The target is a helix-turn-helix transcriptional regulator from Paenibacillus.

Target sequence: MNTEYDEQPVPMTTMDQVIHSFADHYQLTKRESEIMNLMVVYGYSNKELASHCMISEKTVKNHIEKIRNKVGAGSTRKLLSSFIVHQFTAQ

Starting antibody Fv, numbered sequentially along each chain: VH: EVQLQQSGPELVKPGASVKVSCKASGYTFTDYAIYWVKQNHGESLEWIAYILTIKDTAFYNQKFQGKATVTLDKSSSTAFMHLNSLTSEDSAVYYCARMHDRSGFWGQGTLVTVSA VL: QAVVTQESALTTSPGETVTLTCRSSTGAVAQGYGANWVQEKPDHLFSGLIGVTGNRLPGVPARFSGSLTGDKAVLTITGAQTEDEAIYFCALQESFSLVFGGGTKLTVL

Predicted starting complex, target first:
Amino acid sequence: MNTEYDEQPVPMTTMDQVIHSFADHYQLTKRESEIMNLMVVYGYSNKELASHCMISEKTVKNHIEKIRNKVGAGSTRKLLSSFIVHQFTAQ
Amino acid sequence: EVQLQQSGPELVKPGASVKVSCKASGYTFTDYAIYWVKQNHGESLEWIAYILTIKDTAFYNQKFQGKATVTLDKSSSTAFMHLNSLTSEDSAVYYCARMHDRSGFWGQGTLVTVSA
Amino acid sequence: QAVVTQESALTTSPGETVTLTCRSSTGAVAQGYGANWVQEKPDHLFSGLIGVTGNRLPGVPARFSGSLTGDKAVLTITGAQTEDEAIYFCALQESFSLVFGGGTKLTVL
């Protein structure tokens, strides 16, 4: 009976696994992966990202631009779309 | 002029609780997170927690989970740190700080002394 | 848990250039994180010097500069002055954590 629970850590690791896989695929730094996680999982705006990361909104936009360039996404909307597609196609 | 004004020193007995306040002025309170830092008698610094004033969301150093609770009152531009179940190891100077690319302002510190 | 390492003490003379370093056991700087540099003068007087991107904060004398190089954050004081005698802390943010180094006691003789 107790062995049936051994495999059930908190499922939040599933989204963490997707972020990790995405970051490995596109060679994101840990900081860039964190920004993706905050945007996608926690729904942070640029202002909220700036507050959390101790940086200006301009610097947040620069980080997002670097991520977009690595992913090949022409907009933030396309960047988020690329992440969603990755969830369903890459393992 | 940016100012972080902390509440005055506390002398308390073991097992008690204290609430330290940090009143911000001279800027838009929700533009910056507030950090809480402990300075031990050996002069080392430990991060306790920070609170995103824009989201009212706190993040804790695991070491201080259950010991510290941080909150805010946006209407008074004030952040609070509550320390419970105090022991002599909690005797320290506690700071609030606005740590950021555009700011490095610290409060004056609040001495907490836990004595039997 | 990350350990942030700084020189424990450095001695310099007025007019000299001195370099303080800050390194995380997790390689946080190489992973895109930065460090705040904070000065503690006597009577527990804390003031920020350098922001997480290595920029000098407003009001800080021009002799202070910050940089991020490889796996470390660096504070350089070009032309140290006797008033720069202080303890210098770095604070590295990594994910949802903030870790202070042990501080560097700078003596200016």
């Amino acid at each position: 009976m107790n062995t049936e629970y051994d495999e059930q850590p908190v499922p939040m690791t599933t989204m963490d696994q997707v972020i990790h896989s995405f970051a490995d695929h596109y060679q994101l730094t840990k900081r860039e992966s964190e920004i993706m996680n905050l945007m996608v999982v926690y729904g942070y705006s640029n202002k909220e990202l700036a507050s959390h990361c101790m940086i200006s909104e301009k610097t947040v936009k620069n980080h997002i631009e670097k991520i977009r360039n690595k992913v090949g996404a022409g907009s933030t909307r396309k960047l988020l779309s690329s992440f969603i597609v990755h969830q369903f196609t890459a393992q | 002029e940016v100012q972080l004004q902390q509440s005055g020193p506390e002398l308390v007995k073991p097992g008690a609780s204290v609430k330290v306040s940090c009143k911000a002025s001279g800027y838009t309170f929700t533009d910056y997170a507030i950090y809480w830092v402990k300075q031990n008698h050996g002069e080392s610094l430990e991060w306790i927690a920070y609170i995103l004033t824009i989201k009212d969301t706190a993040f804790y150093n695991q070491k201080f989970q259950g010991k510290a609770t941080v909150t805010l009152d946006k209407s008074s531009s004030t952040a609070f740190m509550h320390l419970n179940s105090l022991t002599s190891e909690d005797s320290a100077v506690y700071y609030c700080a606005r740590m950021h690319d555009r700011s490095g302002f610290w409060g004056q510190g609040t001495l907490v002394t836990v004595s039997a | 848990q990350a350990v942030v390492t700084q020189e424990s003490a450095l001695t310099t003379s007025p007019g000299e250039t001195v370099t303080l370093t800050c390194r995380s056991s997790t390689g946080a700087v190489a992973q895109g994180y930065g460090a705040n540099w904070v000065q503690e003068k006597p009577d527990h007087l804390f003031s920020g010097l350098i922001g997480v991107t290595g920029n000098r904060l407003p009001g800080v004398p021009a002799r202070f500069s910050g940089s991020l190089t490889g796996d470390k954050a660096v504070l350089t004081i070009t032309g140290a002055q006797t008033e720069d005698e202080a303890i210098y802390f770095c604070a590295l943010q990594e994910s949802f954590s903030l870790v202070f180094g042990g501080g560097t006691k700078l003596t200016v003789l």

All structures and binding outcomes here come from computation, and none has been measured.

## Candidate 1

Heavy-chain Tyr35 rests against target Met54, while light-chain Tyr33 lies along target Lys30 and Arg31 and hydrogen-bonds to Glu34. What happens with heavy-chain Y35L and light-chain Y33R?

The pair is predicted to be damaging, so the starting design remains the template, the best design so far. No reliable binding geometry emerges. Arginine may be repelled by target Lys30 and Arg31, and leucine may cover Met54 less well, but the effects cannot be separated.

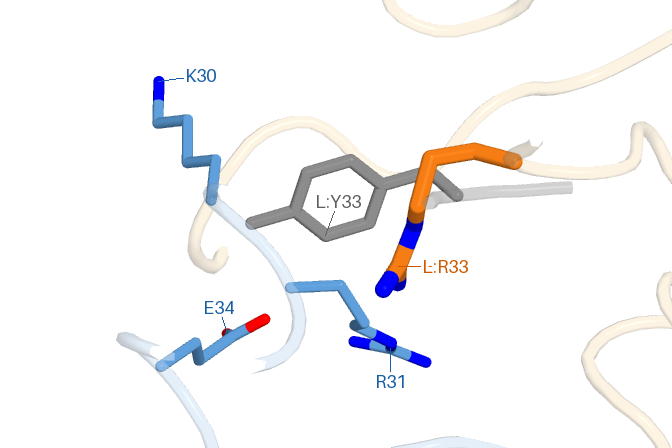
Light-chain Y33R overlaid on the template's pose near target Lys30, Arg31 and Glu34, with the old side chain gray, the new one orange and target residues blue. These views use one predicted model apiece and draw its polar contacts as dashes; some don't hold up in repeat predictions, and the text doesn't count them.

## Candidate 2

Heavy-chain Phe59 and light-chain Phe96 both contact target His52, and the latter also meets target Leu38. How do heavy-chain F59P and light-chain F96L fare?

Together they are predicted to be damaging and are dropped. The new contacts are uncertain. Removing both rings probably loosens the enclosure of the histidine, and proline could also distort the heavy-chain backbone.

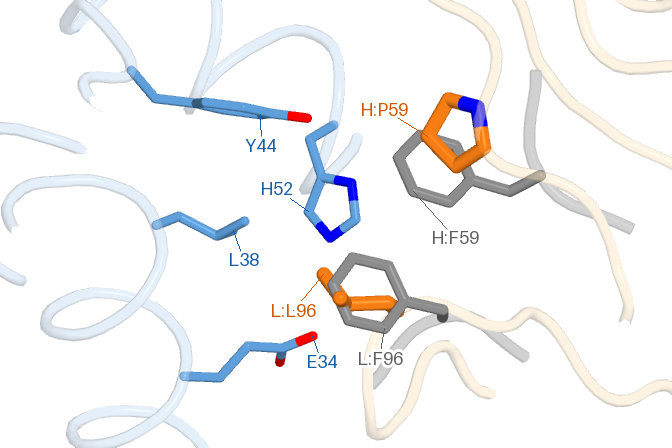
Light-chain F96L and heavy-chain F59P with target Glu34, Leu38, Tyr44 and His52.

## Candidate 3

Heavy-chain Tyr32 only grazes target Ser51. What does the larger ring of Y32W do?

This mutation is predicted to be damaging, and the template stands. The antibody cannot be placed with confidence, and so faint an original contact explains little. Tryptophan may be too bulky for this part of the loop.

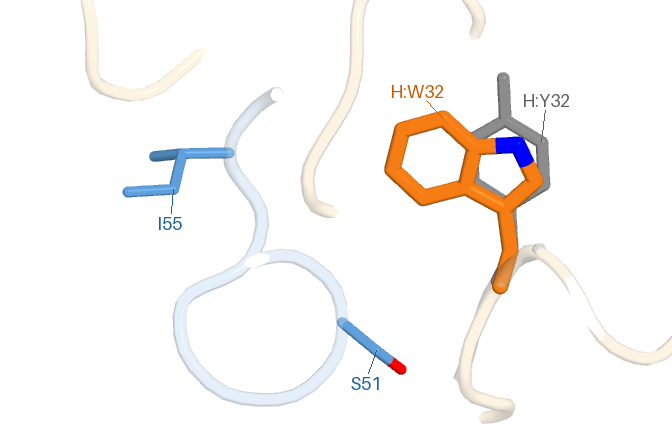
Heavy-chain Y32W overlaid on the template's pose beside target Ser51 and Ile55.

## Candidate 4

Light-chain Gly32 brushes target Arg31, and its neighbour Tyr33 engages target Lys30, Arg31 and Glu34. What follows from G32D/Y33L?

The change is predicted to be damaging and is not kept. No dependable complex results. Leucine cannot supply tyrosine's side-chain hydrogen bond, while aspartate, though complementary to arginine in charge, may restrict a loop shape that glycine allows.

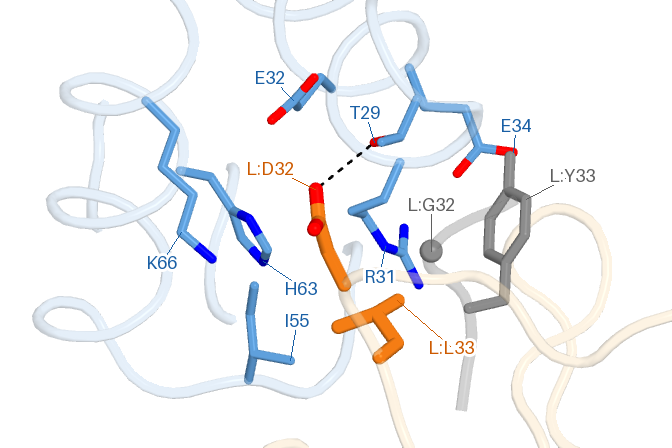
Light-chain G32D/Y33L with nearby target residues, including Thr29, Arg31, Glu32 and Glu34.

## Candidate 5

Light-chain Gln31 leans on target Lys30 and hydrogen-bonds to its backbone, and it shares a backbone-to-backbone bond with target Arg31. What is the effect of Q31P?

Proline here is predicted to be damaging, so glutamine stays. The bound arrangement is unresolved. Proline lacks both a polar side chain and a backbone amide hydrogen, and its rigid ring could pull these bonds out of alignment.

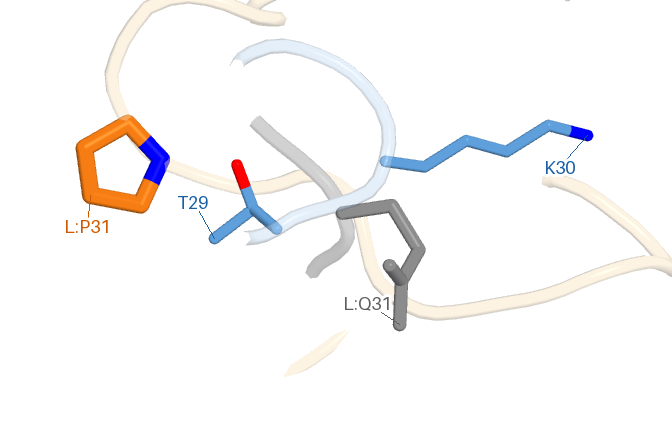
Light-chain Q31P overlaid on the template's pose near target Thr29 and Lys30.

## Candidate 6

Heavy-chain Tyr32 skims target Ser51. Heavy-chain Asp101 contacts target Ile55 and pairs its backbone with that of target Met54. How does Y32N/D101V compare with the template?

It is predicted to be damaging and is set aside, with no trustworthy view of its contacts. Valine might seem a good partner for isoleucine, but branching so near the backbone may disturb the pairing. Losing the tyrosine ring could equally be responsible.

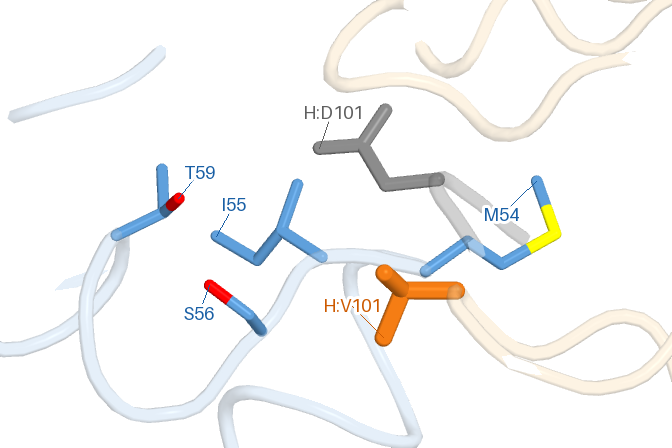
Heavy-chain D101V with target Met54, Ile55, Ser56 and Thr59.

## Candidate 7

Suppose heavy-chain Asp101, beside target Met54 and Ile55, changes alone and stays polar. What does D101Q give?

This too is predicted to be damaging, and aspartate is retained. The new geometry is unclear. Glutamine and valine could both make a backbone bond in principle, so aspartate's short, charged side chain may be helping to shape the loop that presents it.

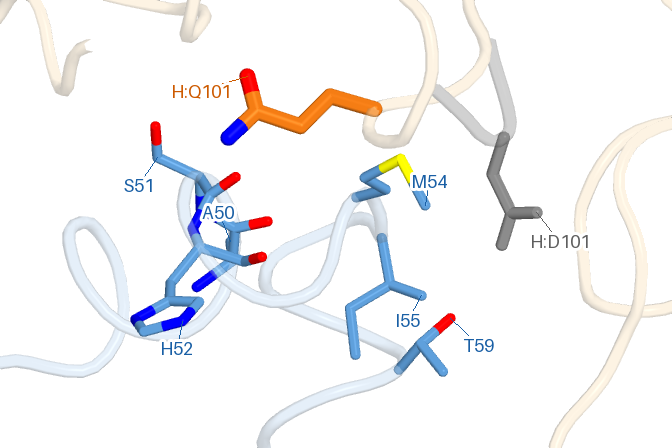
Heavy-chain D101Q overlaid on the template's pose, with target residues including His52, Met54 and Ile55.

## Candidate 8

Heavy-chain Lys55 lies against target Tyr44 and Glu48, forming a salt bridge with the glutamate. What comes of K55Y?

The swap is predicted to be damaging, leaving the template unchanged. No clear binding mode appears. Tyrosine cannot form the salt bridge, and any aromatic contact with target Tyr44 presumably fails to repay that loss.

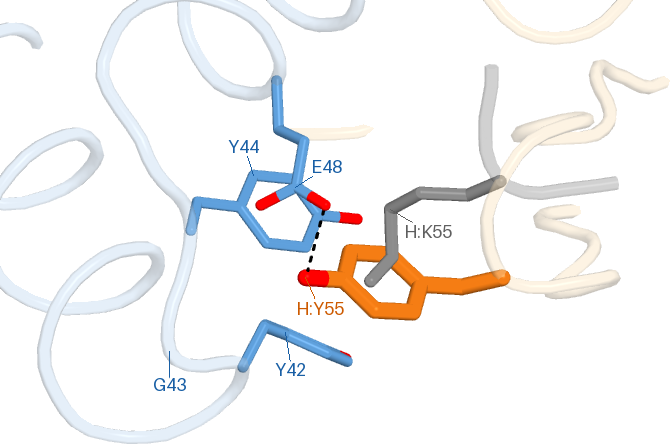
Heavy-chain K55Y with target Tyr42, Gly43, Tyr44 and Glu48.

## Candidate 9

Light-chain Tyr33 covers target Lys30 and Arg31 and bonds to Glu34. How does Y33P fare on its own?

It is predicted to be damaging and is discarded, its contacts undetermined. Like arginine and leucine before it, proline removes a ring and hydroxyl that seem well matched to this patch. It may strain the loop as well.

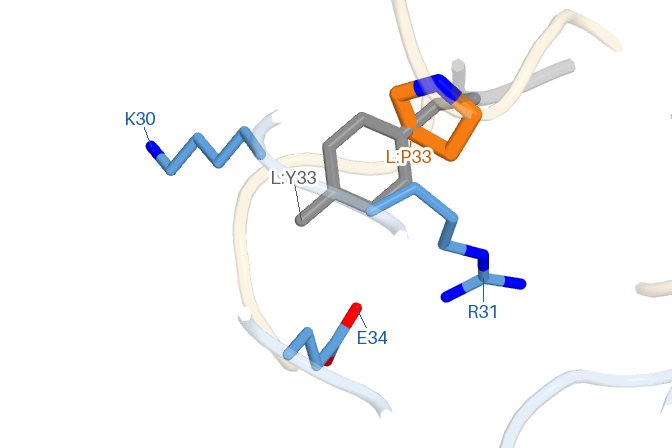
Light-chain Y33P overlaid on the template's pose near target Lys30, Arg31 and Glu34.

## Candidate 10

Heavy-chain Lys55 touches target Tyr44 and pairs its charge with target Glu48. What if K55W puts a broad indole ring there?

Tryptophan is predicted to be damaging, so lysine remains. Although the complex is too uncertain to interpret, the matching result with tyrosine suggests that a flexible, positive side chain suits this site better than an aromatic one.

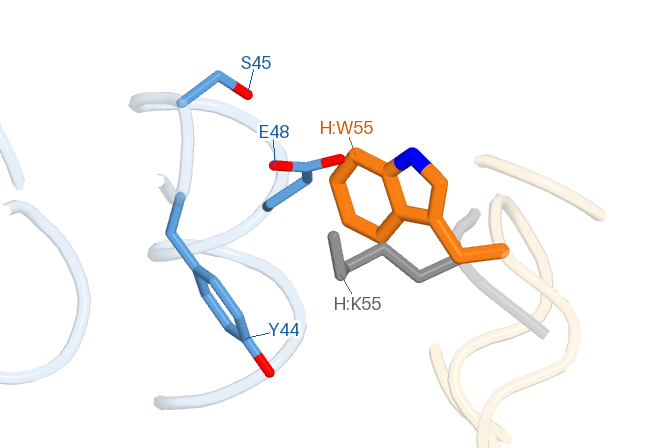
Heavy-chain K55W overlaid on the template's pose beside target Tyr44, Ser45 and Glu48.

## Candidate 11

Heavy-chain Tyr50 contacts and hydrogen-bonds to target His52. Light-chain Gln93 bonds to target Arg31 and the His52 backbone, and touches Met54. What do heavy-chain Y50F and light-chain Q93R do?

The combination is predicted to be advantageous and becomes the template. Heavy-chain Phe50 still rests on the histidine, without the hydrogen bond. Light-chain Arg93 gives up the bond to target Arg31, but bonds to both the side chain and backbone of target His52 and lies against His52 and Met54.

The antibody also shifts. Heavy-chain Met99 now meets target Met54, light-chain Phe96 reaches target Tyr42, and the light-chain Ser95 backbone bonds to target His52. The longer arginine may take over the lost hydroxyl's role and allow a closer fit, though neither mutation can be credited alone.

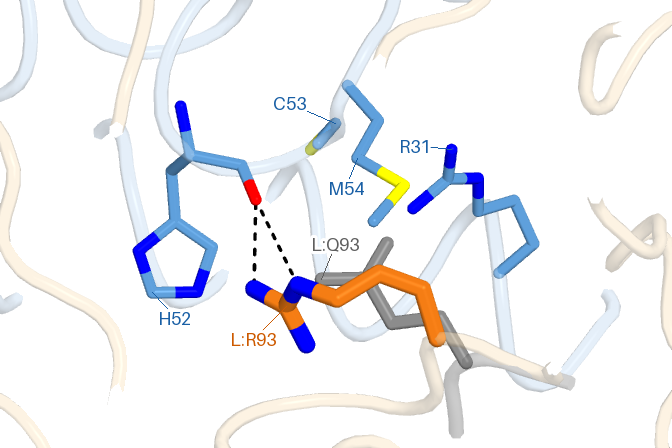
Light-chain Q93R with target Arg31, His52, Cys53 and Met54.

## Candidate 12

In the new template, light-chain Tyr33 spans target Lys30, Arg31 and Glu34, still bonding to the last, and light-chain Glu94 forms a salt bridge with target Lys30. Where does Y33H/E94Y lead?

The pair is predicted to be severely damaging and is rejected. No convincing placement is found. Tyrosine removes the charge that complemented the lysine, and the shorter histidine may fall short of target Glu34, plausibly weakening the same patch twice.

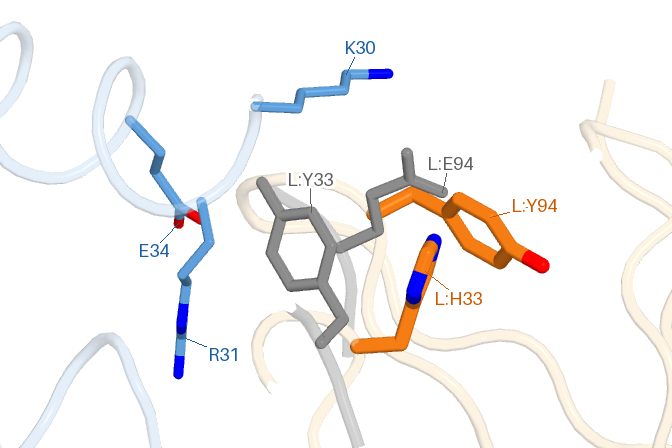
Light-chain Y33H/E94Y overlaid on the template's pose near target Lys30, Arg31 and Glu34.

## Candidate 13

Heavy-chain Leu52 sits among target Tyr44, Ser51 and His52, while light-chain Asn36 just reaches target Met54. What results from heavy-chain L52M with light-chain N36K?

These mutations are predicted to be highly damaging, and neither is kept. Their contacts cannot be assigned. Lysine may bury an unpaired charge near the target's methionine, or the replacement for leucine may fill its space less snugly.

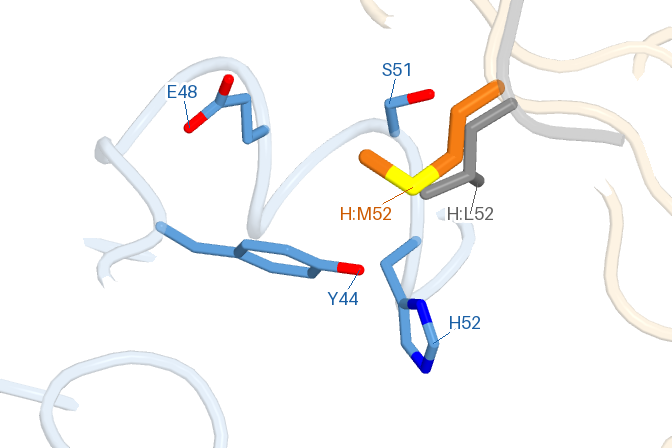
Heavy-chain L52M with target Tyr44, Glu48, Ser51 and His52.

## Candidate 14

Heavy-chain Arg102 makes only glancing contact with target Ser56. What does reversing its charge with R102E do?

The reversal is predicted to be advantageous and joins the template. Glutamate likewise only brushes the serine, so direct contacts do not explain the gain. Longer-range electrostatics or a change in the loop's preferred shape could contribute.

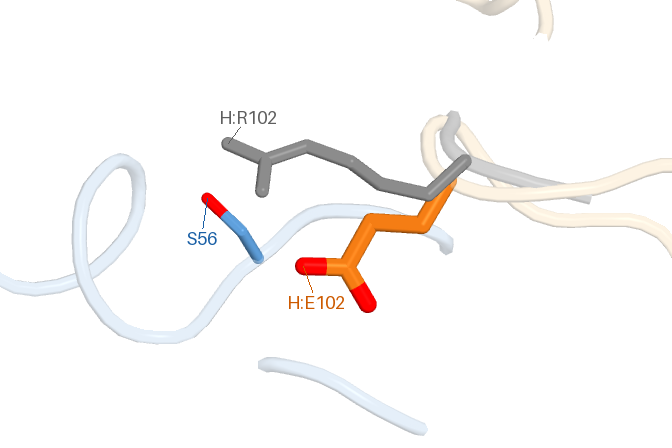
Heavy-chain R102E beside target Ser56.

## Candidate 15

Heavy-chain Ile54 presses against target Lys47 and Glu48, and heavy-chain Phe59 against target His52. How does I54R/F59Q fare?

Predicted to be strongly damaging, it goes no further. The binding geometry is unreliable. Arginine could pair with target Glu48 but might be repelled by Lys47, and glutamine, like the earlier proline, takes an aromatic partner away from the histidine.

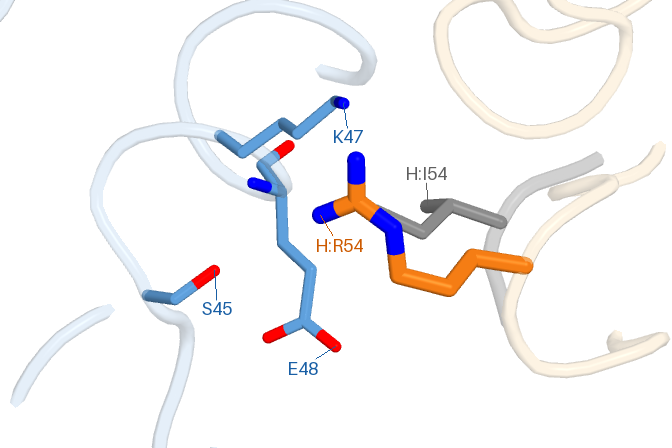
Heavy-chain I54R overlaid on the template's pose near target Ser45, Lys47 and Glu48.

## Candidate 16

Neither heavy-chain Gly104 nor light-chain Val29 touches the target consistently. What happens with heavy-chain G104S and light-chain V29I?

The pair is predicted to be advantageous, and both enter the template. Neither new residue makes a lasting target contact, so the interface offers no direct explanation. One or both may steady a binding loop, serine by limiting flexibility or isoleucine by filling internal space.

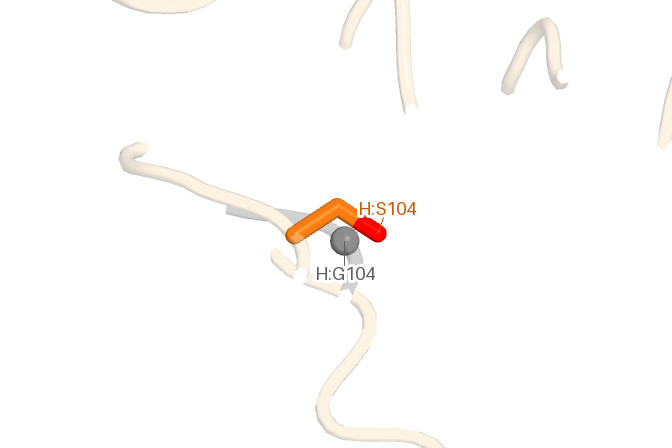
Heavy-chain G104S, with no target residue near enough to be drawn.

## Candidate 17

Heavy-chain Tyr32 lightly touches target Ser51, and heavy-chain Phe50 rests on target His52. What is the effect of Y32H/F50L?

This candidate is predicted to be severely damaging, so the template holds. Heavy-chain His32 still grazes the serine, but Leu50 has no persistent target contact. Hydrogen bonds appear between heavy-chain Asp101 and the target Ser56 backbone, and between the light-chain Ser95 backbone and target Glu34. Lost ring packing on target His52 probably outweighs them, although Y32H may share the blame.

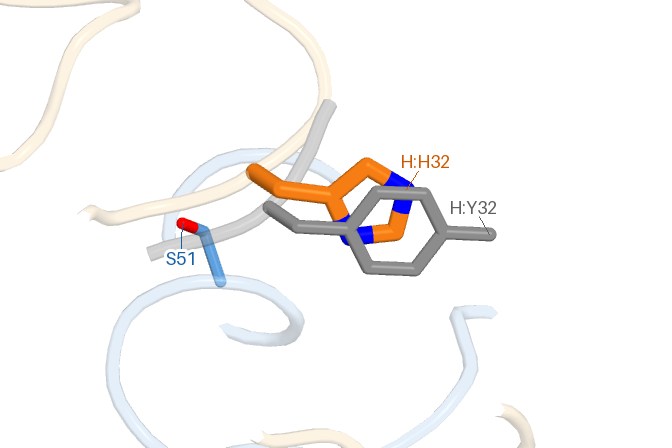
Heavy-chain Y32H beside target Ser51.

## Candidate 18

Heavy-chain Met99 contacts target Met54, and light-chain Gln31 bonds to the target backbone at Lys30 and Arg31. What do heavy-chain M99I and light-chain Q31W produce?

They are predicted to be damaging and are not adopted. Isoleucine keeps the methionine contact, but tryptophan does not settle against the target. Light-chain Arg93 gains a salt bridge with target Glu34 and contact with Cys53, yet also approaches the like charge of target Arg31. Losing glutamine's bonds is a likely cost, consistent with Q31P, though M99I is untested alone.

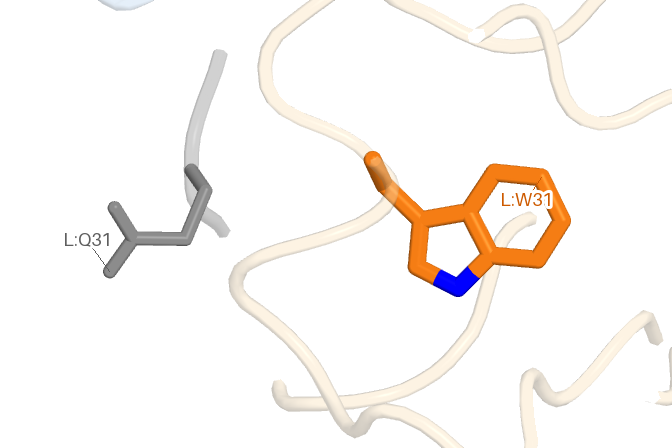
Light-chain Q31W, with the template overlaid on the new pose and no target residue near enough to be drawn.

## What the target wants

The best design is candidate 16, carrying heavy-chain Y50F/R102E/G104S and light-chain V29I/Q93R. Relative to the start, this set is predicted to be strongly advantageous, with moderate confidence in the modelled interface.

Final sequence: VH: EVQLQQSGPELVKPGASVKVSCKASGYTFTDYAIYWVKQNHGESLEWIAFILTIKDTAFYNQKFQGKATVTLDKSSSTAFMHLNSLTSEDSAVYYCARMHDESSFWGQGTLVTVSA VL: QAVVTQESALTTSPGETVTLTCRSSTGAIAQGYGANWVQEKPDHLFSGLIGVTGNRLPGVPARFSGSLTGDKAVLTITGAQTEDEAIYFCALRESFSLVFGGGTKLTVL

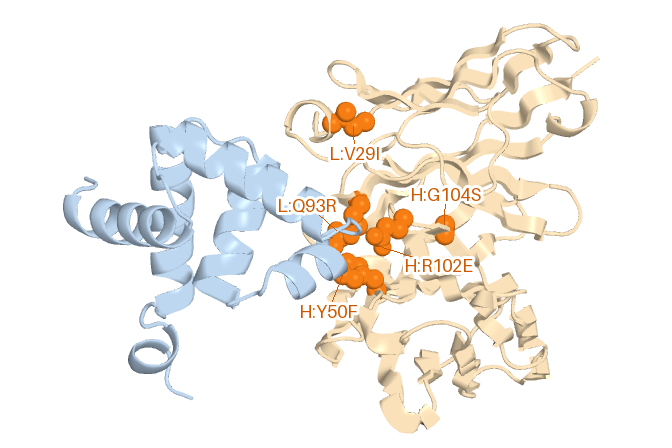
The final complex, with the target pale blue, the antibody pale orange and side chains that differ from the start as orange spheres.

The predictions favor enclosing target His52 with aromatic and nonpolar side chains, namely heavy-chain Phe50, Leu52 and Phe59 and light-chain Phe96, while light-chain Arg93 supplies hydrogen bonds. Nearby, target Met54 and Ile55 are covered by heavy-chain Tyr35, Met99, His100 and Asp101, with aspartate preferred to glutamine at the last position.

The charged flanks appear to want matching partners: heavy-chain Lys55 for target Glu48, heavy-chain Asp31 (never varied) for target Lys47, and light-chain Glu94 for target Lys30. Light-chain Gln31 and Tyr33 add packing and hydrogen bonds around target Lys30, Arg31 and Glu34. At the margins, the predictions favor heavy-chain Glu102, and heavy-chain Ser104 together with light-chain Ile29.

They disfavor removing the rings around target His52, giving up salt bridges, putting proline at contact positions, and replacing heavy-chain Tyr32 despite its faint contact. Preferences drawn from paired mutations are less certain than those from single changes.